# Designing a minibinder against a DUF4274 domain-containing protein

The target is a DUF4274 domain-containing protein from the PVC group.

Target sequence: MLLGFGWCHLRSSREAIRVAKLSDIDQIEAEIDAADQKLWNEFRTSMEVSAESFIQWQLCESLNNENGLLTWCVSRNHRTSAVWEMLDWIVTHGPGSYGLFYCHDDEDARESTISGHHPPKDYDNVFRVHRLLHGELTELDDPFFGLVQGNIDPVHPYDRDDEE

Starting minibinder sequence: HSDEEEEAEAIAQARRMLERMERGDDVDDVVAGVTEDKVVLLIRAVLAIDPDGPLGYRLLRALIRRAKRFQQ

Predicted starting complex, target first:
């Protein structure tokens, strides 16, 4: 099962405005707003083309003083590429974006290869944090929940996997 | 006096403003003392030092709002 929630501020890069060295405030604001609106329209189109997407998402283009707040959640019985394709799209087309995706994937078969010096990681039994920042998606350890089985869900004494 | 000196001062001021925001200061308080003659220099300075960062974005929008109030 892949279970997760994420948010990001979906933002165009400001680099073009920086190199243009604009001094007209109205022009600077218009260029920012146009670049962001174009990005948001392209994002919506990208999600529509991906008709098999099982991501529940919402893009709030104006929310108080913050523009372009994207939120999403994933709850699937099995691994899906859809959320990772969405995040890759954001990295590629909106490198000004920043946010977090917090998830648990119980089909994650990765294990630590460093034996004897560090405890192995059972990646199927921990949350992972994925950070969008500066056009990169970075996977980080979760500092909050610890183990899914053994902390969030204490081991049940009648678990049939009670093998001595 | 020179344009390079004014730009360097604006960059230094923008860095101090970003440092205040990193410490948790409200962006509206951070920009409250910005004068009309400095607001465009500070917008350009923020674009030079943190164009795509989350704090740079917030500071940029606040400076634009303040600049528009001077135009009214």
């Amino acid at each position: 099962m892949l279970l997760g929630f994420g948010w990001c501020h979906l933002r165009s890069s400001r680099e073009a405005i920086r190199v243009a060295k604009l001094s007209d405030i109205d022009q600077i604001e218009a260029e920012i707003d146009a670049a962001d609106q174009k990005l948001w329209n392209e994002f919506r189109t990208s999600m529509e083309v991906s008709a098999e997407s099982f991501i529940q998402w919402q893009l709030c283009e104006s929310l108080n003083n913050e523009n372009g707040l994207l939120t999403w959640c994933v709850s699937r019985n099995h691994r899906t590429s859809a959320v990772w394709e969405m995040l890759d799209w954001i990295v590629t087309h909106g490198p000004g974006s920043y946010g977090l995706f917090y998830c648990h994937d119980d089909e994650d078969a990765r294990e630590s290869t460093i034996s004897g010096h560090h405890p192995p990681k059972d990646y199927d039994n921990v949350f992972r944090v994925h950070r969008l920042l500066h056009g990169e998606l970075t996977e980080l350890d979760d500092p909050f929940f610890g183990l899914v089985q053994g902390n969030i869900d204490p081991v049940h004494p009648y678990d049939r996997d009670d093998e001595e | 006096h020179s344009d390079e000196e004014e730009e360097a001062e604006a960059i230094a001021q923008a860095r101090r403003m970003l440092e205040r925001m990193e410490r948790g200061d409200d962006v509206d308080d951070v920009v409250a003392g910005v004068t009309e003659d400095k607001v465009v220099l500070l917008i350009r300075a923020v674009l030079a030092i943190d164009p795509d960062g989350p704090l740079g974005y917030r500071l940029l929008r606040a400076l634009i709002r303040r600049a528009k109030r001077f135009q009214q």

Every structure and every effect on binding described here comes from computation rather than experiment.

## 1. Q71H

The binder mutation Q71H is predicted to leave binding about the same. Position 71 lies in helix 4, near the binder's C terminus. With either glutamine or histidine there, the binder cannot be placed reliably on the target, so there are no contacts to compare. The starting sequence remains the best design so far.

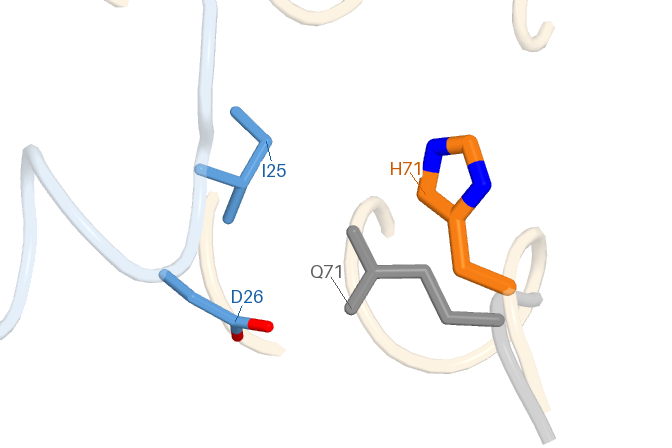
Q71H near target I25 and D26, with the old side chain in gray, the new one in orange and target residues in blue. In every panel, a dashed line is a polar contact in that particular model; the description keeps to bonds found in a majority of the models.

## 2. D52Y

With D52Y, the binder is predicted to bind worse. The mutation replaces a small, acidic loop residue with a large aromatic one. The position of the binder on the target is uncertain both before and after, so contacts cannot explain the decline. D52 stays.

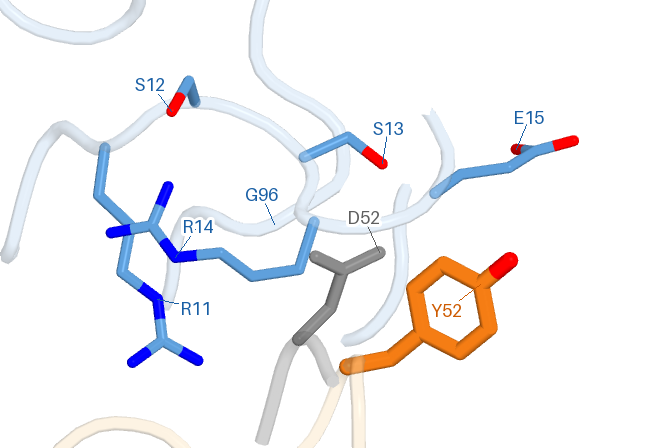
D52Y with target R11, S12, S13, R14, E15 and G96.

## 3. Q71L

The Q71L variant is predicted to bind far better. The binder now settles into a well-defined position, with its L71 resting against L22 of a target helix. Leucine offers this nonpolar residue a partner that the more polar glutamine and histidine do not, which may anchor the end of helix 4. This variant becomes the best design so far.

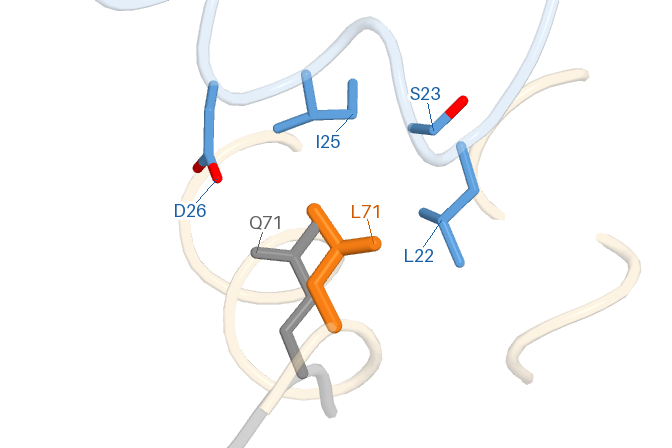
Q71L with target L22, S23, I25 and D26.

## 4. I64A

I64A is predicted to be very harmful. In the best design so far, I64 of helix 4 lies against target E29, whose side chain has a short hydrocarbon stretch despite its charged tip. With alanine, the complex no longer has a reliable arrangement. A single methyl group is probably too little to fill this space, and I64 is kept.

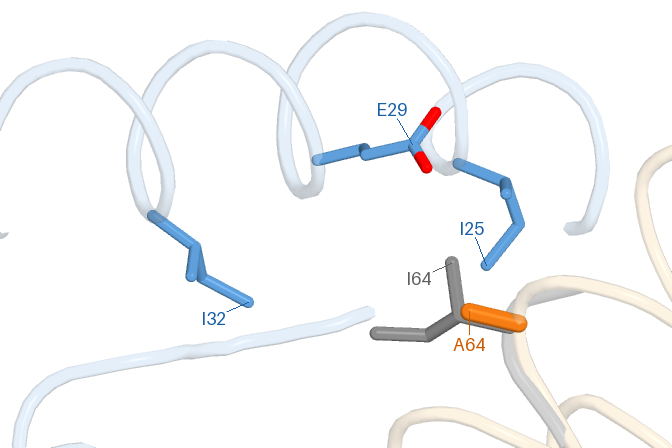
I64A, overlaid on the earlier design's pose, with target I25, E29 and I32.

## 5. V40L

Lengthening a helix 3 side chain with V40L gives a variant predicted to bind much worse. V40 touches target K21 and L22, whereas leucine touches V19 and K21. Binder R44 gains a hydrogen bond to the backbone of target A20, but binder I43 loses target V19, and binder R61 loses its hydrogen bond to the backbone of target N65. The extra bulk seems to shift the binder out of a snug fit. Valine stays.

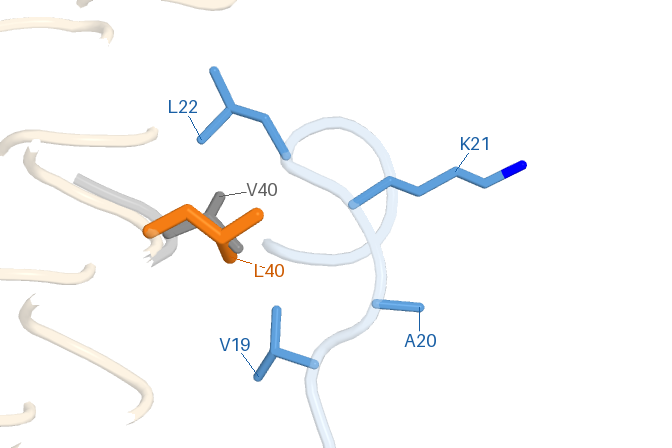
V40L with target V19, A20, K21 and L22.

## 6. I64L

The mutation I64L is also predicted to be very harmful. As with alanine, the contact with target E29 gives way to an uncertain placement of the whole binder. Leucine matches isoleucine in size and hydrophobicity but branches one carbon farther from the backbone. Together, the two variants suggest that this site needs isoleucine's shape as well as its volume, and I64 remains.

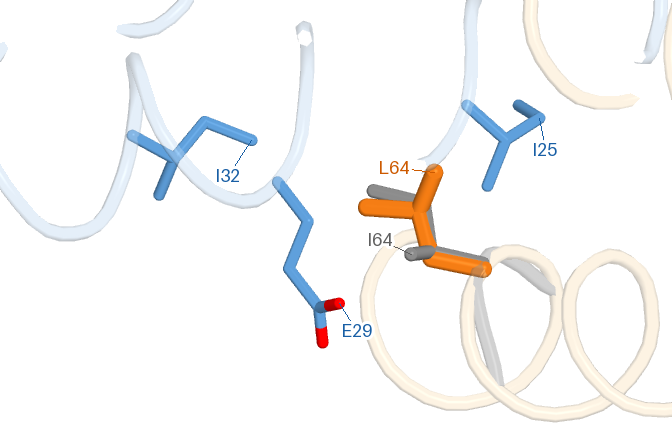
I64L, overlaid on the earlier design's pose, with target I25, E29 and I32.

## 7. D52N

D52N is predicted to make the binder bind far better. D52 hydrogen-bonds to target S13 and the backbone of R14, bonds to R11 through its own backbone, and touches S13 and G96. However, its negative charge sits close to that of target E15. N52 keeps the hydrogen bond and close fit with S13, touches P95 instead of G96, and gives up the bonds to R11 and R14.

The surroundings adjust too. The backbone of binder P51 now hydrogen-bonds to target R14, including a backbone-to-backbone link, and binder V40 reaches target V19. Binder G53, L60 and R61 lose contacts with target R11, R14 and N65, respectively. The likely benefit is that asparagine removes the repulsion while preserving aspartate's size and ability to hydrogen-bond. The best design so far now carries Q71L and D52N.

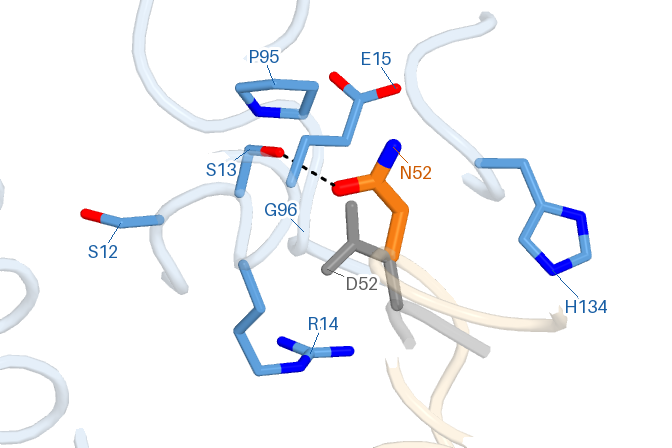
D52N with target S12, S13, R14, E15, P95, G96 and H134.

## 8. D50V

The D50V variant is predicted to bind much worse. Binder D50 only grazes target R14 and H134, and valine makes no lasting contact at all. The larger change is in the neighboring loop residues: P51 loses its backbone-to-backbone bond with target R14, and the G53 backbone lets go of R14 too, although N52 gains a bond to that residue's backbone. Aspartate may help shape this loop in a way that branched, nonpolar valine cannot. D50 is retained.

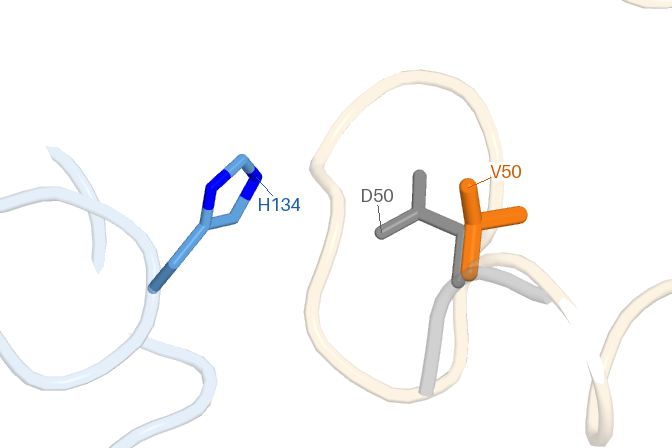
D50V with target H134.

## 9. N52Y

Placing tyrosine in the same loop through N52Y is predicted to be very harmful. N52 hydrogen-bonds to target S13 and nestles against S13 and P95, but with Y52 the binder has no dependable position. Tyrosine has now fared worse than both aspartate and asparagine. Removing the charge is evidently not enough, and the ring is probably too large for the site. N52 stays.

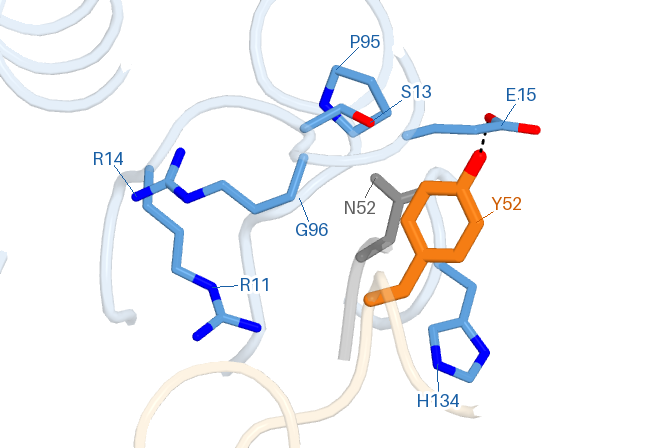
N52Y with target R11, S13, R14, E15, P95, G96 and H134.

## 10. A67G

A67G is predicted to be harmless, with no clear gain. Binder A67, in helix 4, rests on target I25, while glycine only brushes target L22. New contacts may make up for the missing methyl group: binder I64 reaches target I25, binder V39 meets L22, and binder L71 meets S23. The best design so far keeps alanine.

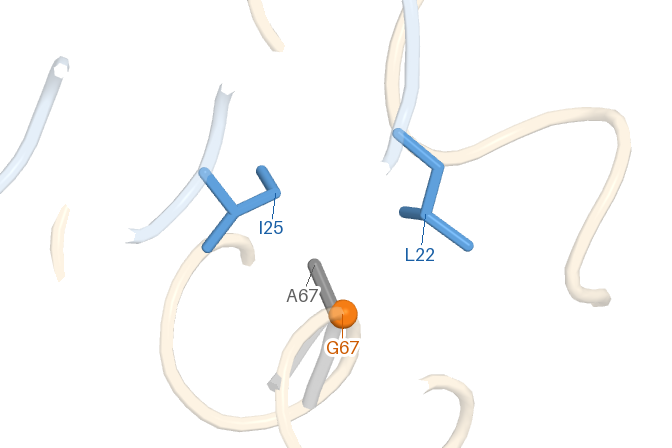
A67G with target L22 and I25.

## 11. L71I

The L71I variant is predicted to bind about as well as the best design so far. Isoleucine preserves the contact with target L22 and adds one with I25, without an evident benefit. Unlike position 64, this site accepts either isomer, which suggests that nonpolar character matters more here than exact shape. L71 is kept.

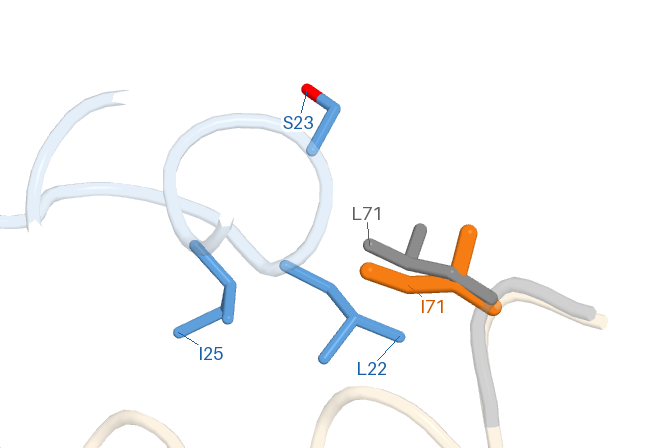
L71I with target L22, S23 and I25.

## 12. R61I

With R61I, the binder is predicted to bind far worse. R61 of helix 4 forms a salt bridge with target D33, whereas the shorter, uncharged isoleucine holds no steady contact. Binder L60 also loses target I32, and the backbones of binder P51 and G53 lose hydrogen bonds to target R14. The salt bridge probably helps seat both the helix and the preceding loop, and R61 stays.

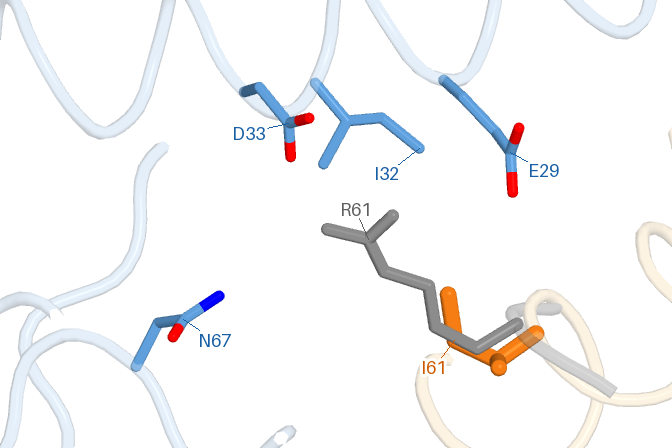
R61I with target E29, I32, D33 and N67.

## 13. K68H

K68H is predicted to be harmful. Binder K68, also in helix 4, lays its long side chain against target I25 and E29 and forms a salt bridge with E29. Histidine still touches I25 but offers E29 only a hydrogen bond. As with R61I, binder L60 loses target I32, and binder P51 and G53 lose bonds to target R14. A shorter, mostly neutral ring appears to be an incomplete substitute for lysine, which is retained.

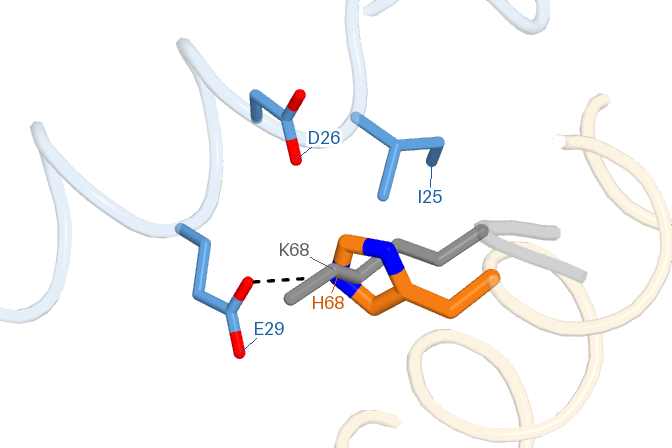
K68H with target I25, D26 and E29.

## 14. E36R

Reversing a charge in helix 3 with E36R is predicted to make little difference to binding. Both glutamate and arginine lean against target L22, and neither forms a salt bridge with the target. The contact probably uses the hydrocarbon portion that the two side chains share, leaving the charge unimportant. The best design so far keeps E36.

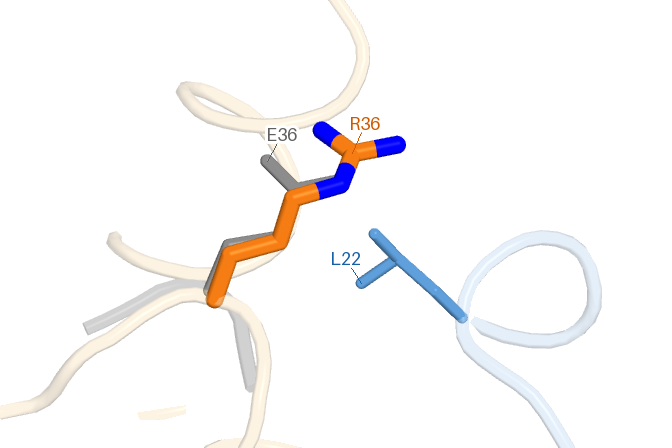
E36R with target L22.

## 15. K68V

The K68V variant is predicted to bind much worse. Valine loses lysine's salt bridge and close fit with target E29, and only skims I25 and D26. In the binder's loop, P51 loses its hydrogen bonds to target R14 and N52 no longer rests on S13. New contacts with R14 from binder L47 and N52 do not compensate. The order of lysine, then histidine, then valine suggests that position 68 needs to reach E29 with a polar group, preferably a positive one. K68 stays.

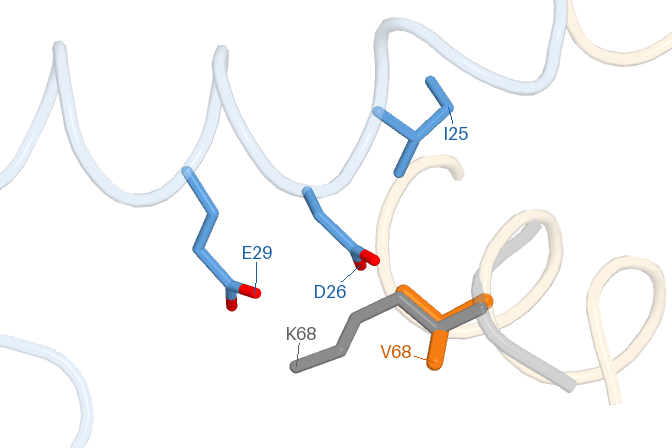
K68V with target I25, D26 and E29.

## 16. Y57W

Enlarging an aromatic residue of helix 4 with Y57W is predicted to be very harmful. Tyrosine and tryptophan both lie against target R11 and R14, so their own contacts do not explain the difference. Nearby, however, binder P51 loses its hydrogen bonds to target R14, and binder N52 no longer rests on S13. The larger ring may disturb the way the binder and target loops meet. Y57 is retained.

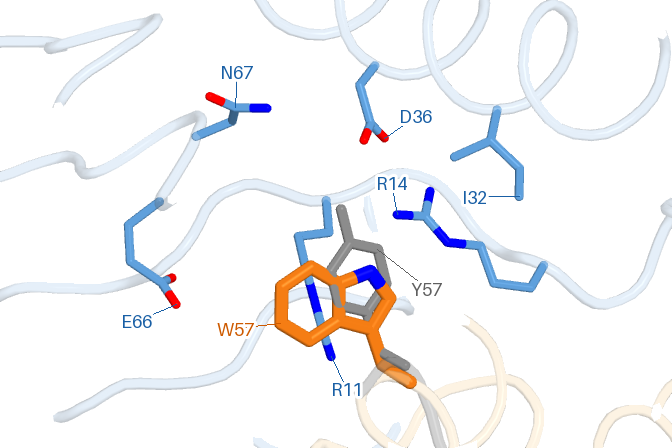
Y57W with target R11, R14, I32, D36, E66 and N67.

## 17. A67N

The binder is predicted to bind far worse with A67N. Alanine fits against target I25, but asparagine leaves the complex without a well-defined arrangement. Since glycine is tolerated here, loss of the alanine contact alone is an unlikely cause. More probably, a larger, polar side chain cannot be accommodated against this nonpolar patch. A67 stays.

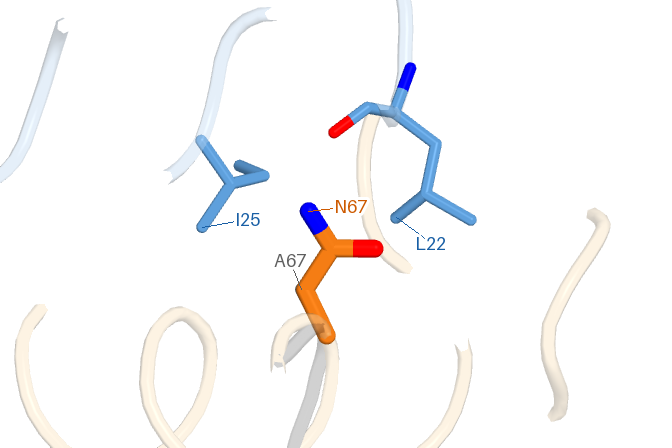
A67N, overlaid on the earlier design's pose, with target L22 and I25.

## The final design

The best design overall carries Q71L and D52N. It is predicted to bind far better than the starting sequence, and its modelled interface is well defined.

Final sequence: HSDEEEEAEAIAQARRMLERMERGDDVDDVVAGVTEDKVVLLIRAVLAIDPNGPLGYRLLRALIRRAKRFLQ

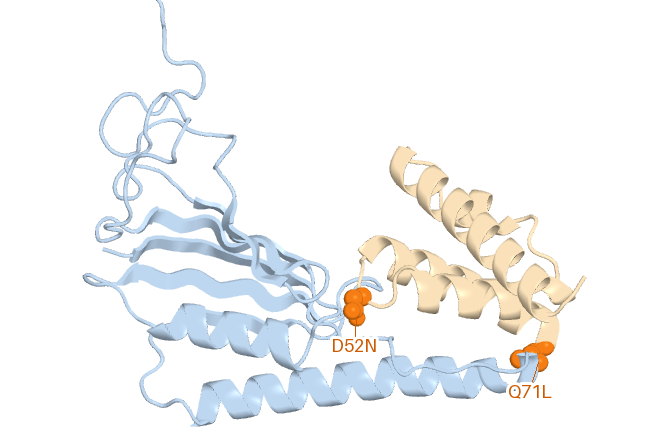
The final complex, with the target in pale blue, the binder in pale orange and the side chains that differ from the start as orange spheres.

## What this target wants from a binder

Around target L22 and I25, the predictions favor closely fitted nonpolar side chains: leucine or isoleucine at binder position 71, valine at 40, and alanine or glycine at 67. Binder position 36 accepts either glutamate or arginine. Farther along the target helix, the predictions favor isoleucine at binder position 64 against E29, with long, positive side chains at 68 and 61 to pair with target E29 and D33.

At the target loop containing R11 to E15, they favor small, neutral, hydrogen-bonding asparagine at binder position 52, with aspartate at 50 and tyrosine at 57. These appear to support the bonds from the backbones of binder P51 and G53 to target R14. Other modelled contacts are untested by mutation: binder I43 and R44 with target V19, L47 with I17, P54 with Y98 and L133, and L60 with I32.

The predictions argue against a negative charge at binder position 52, extra bulk at 40, 52, 57 or 67, valine at 50, and the loss of either salt bridge. Even conservative replacements call for care, since V40L, I64L and Y57W are each predicted to weaken binding greatly.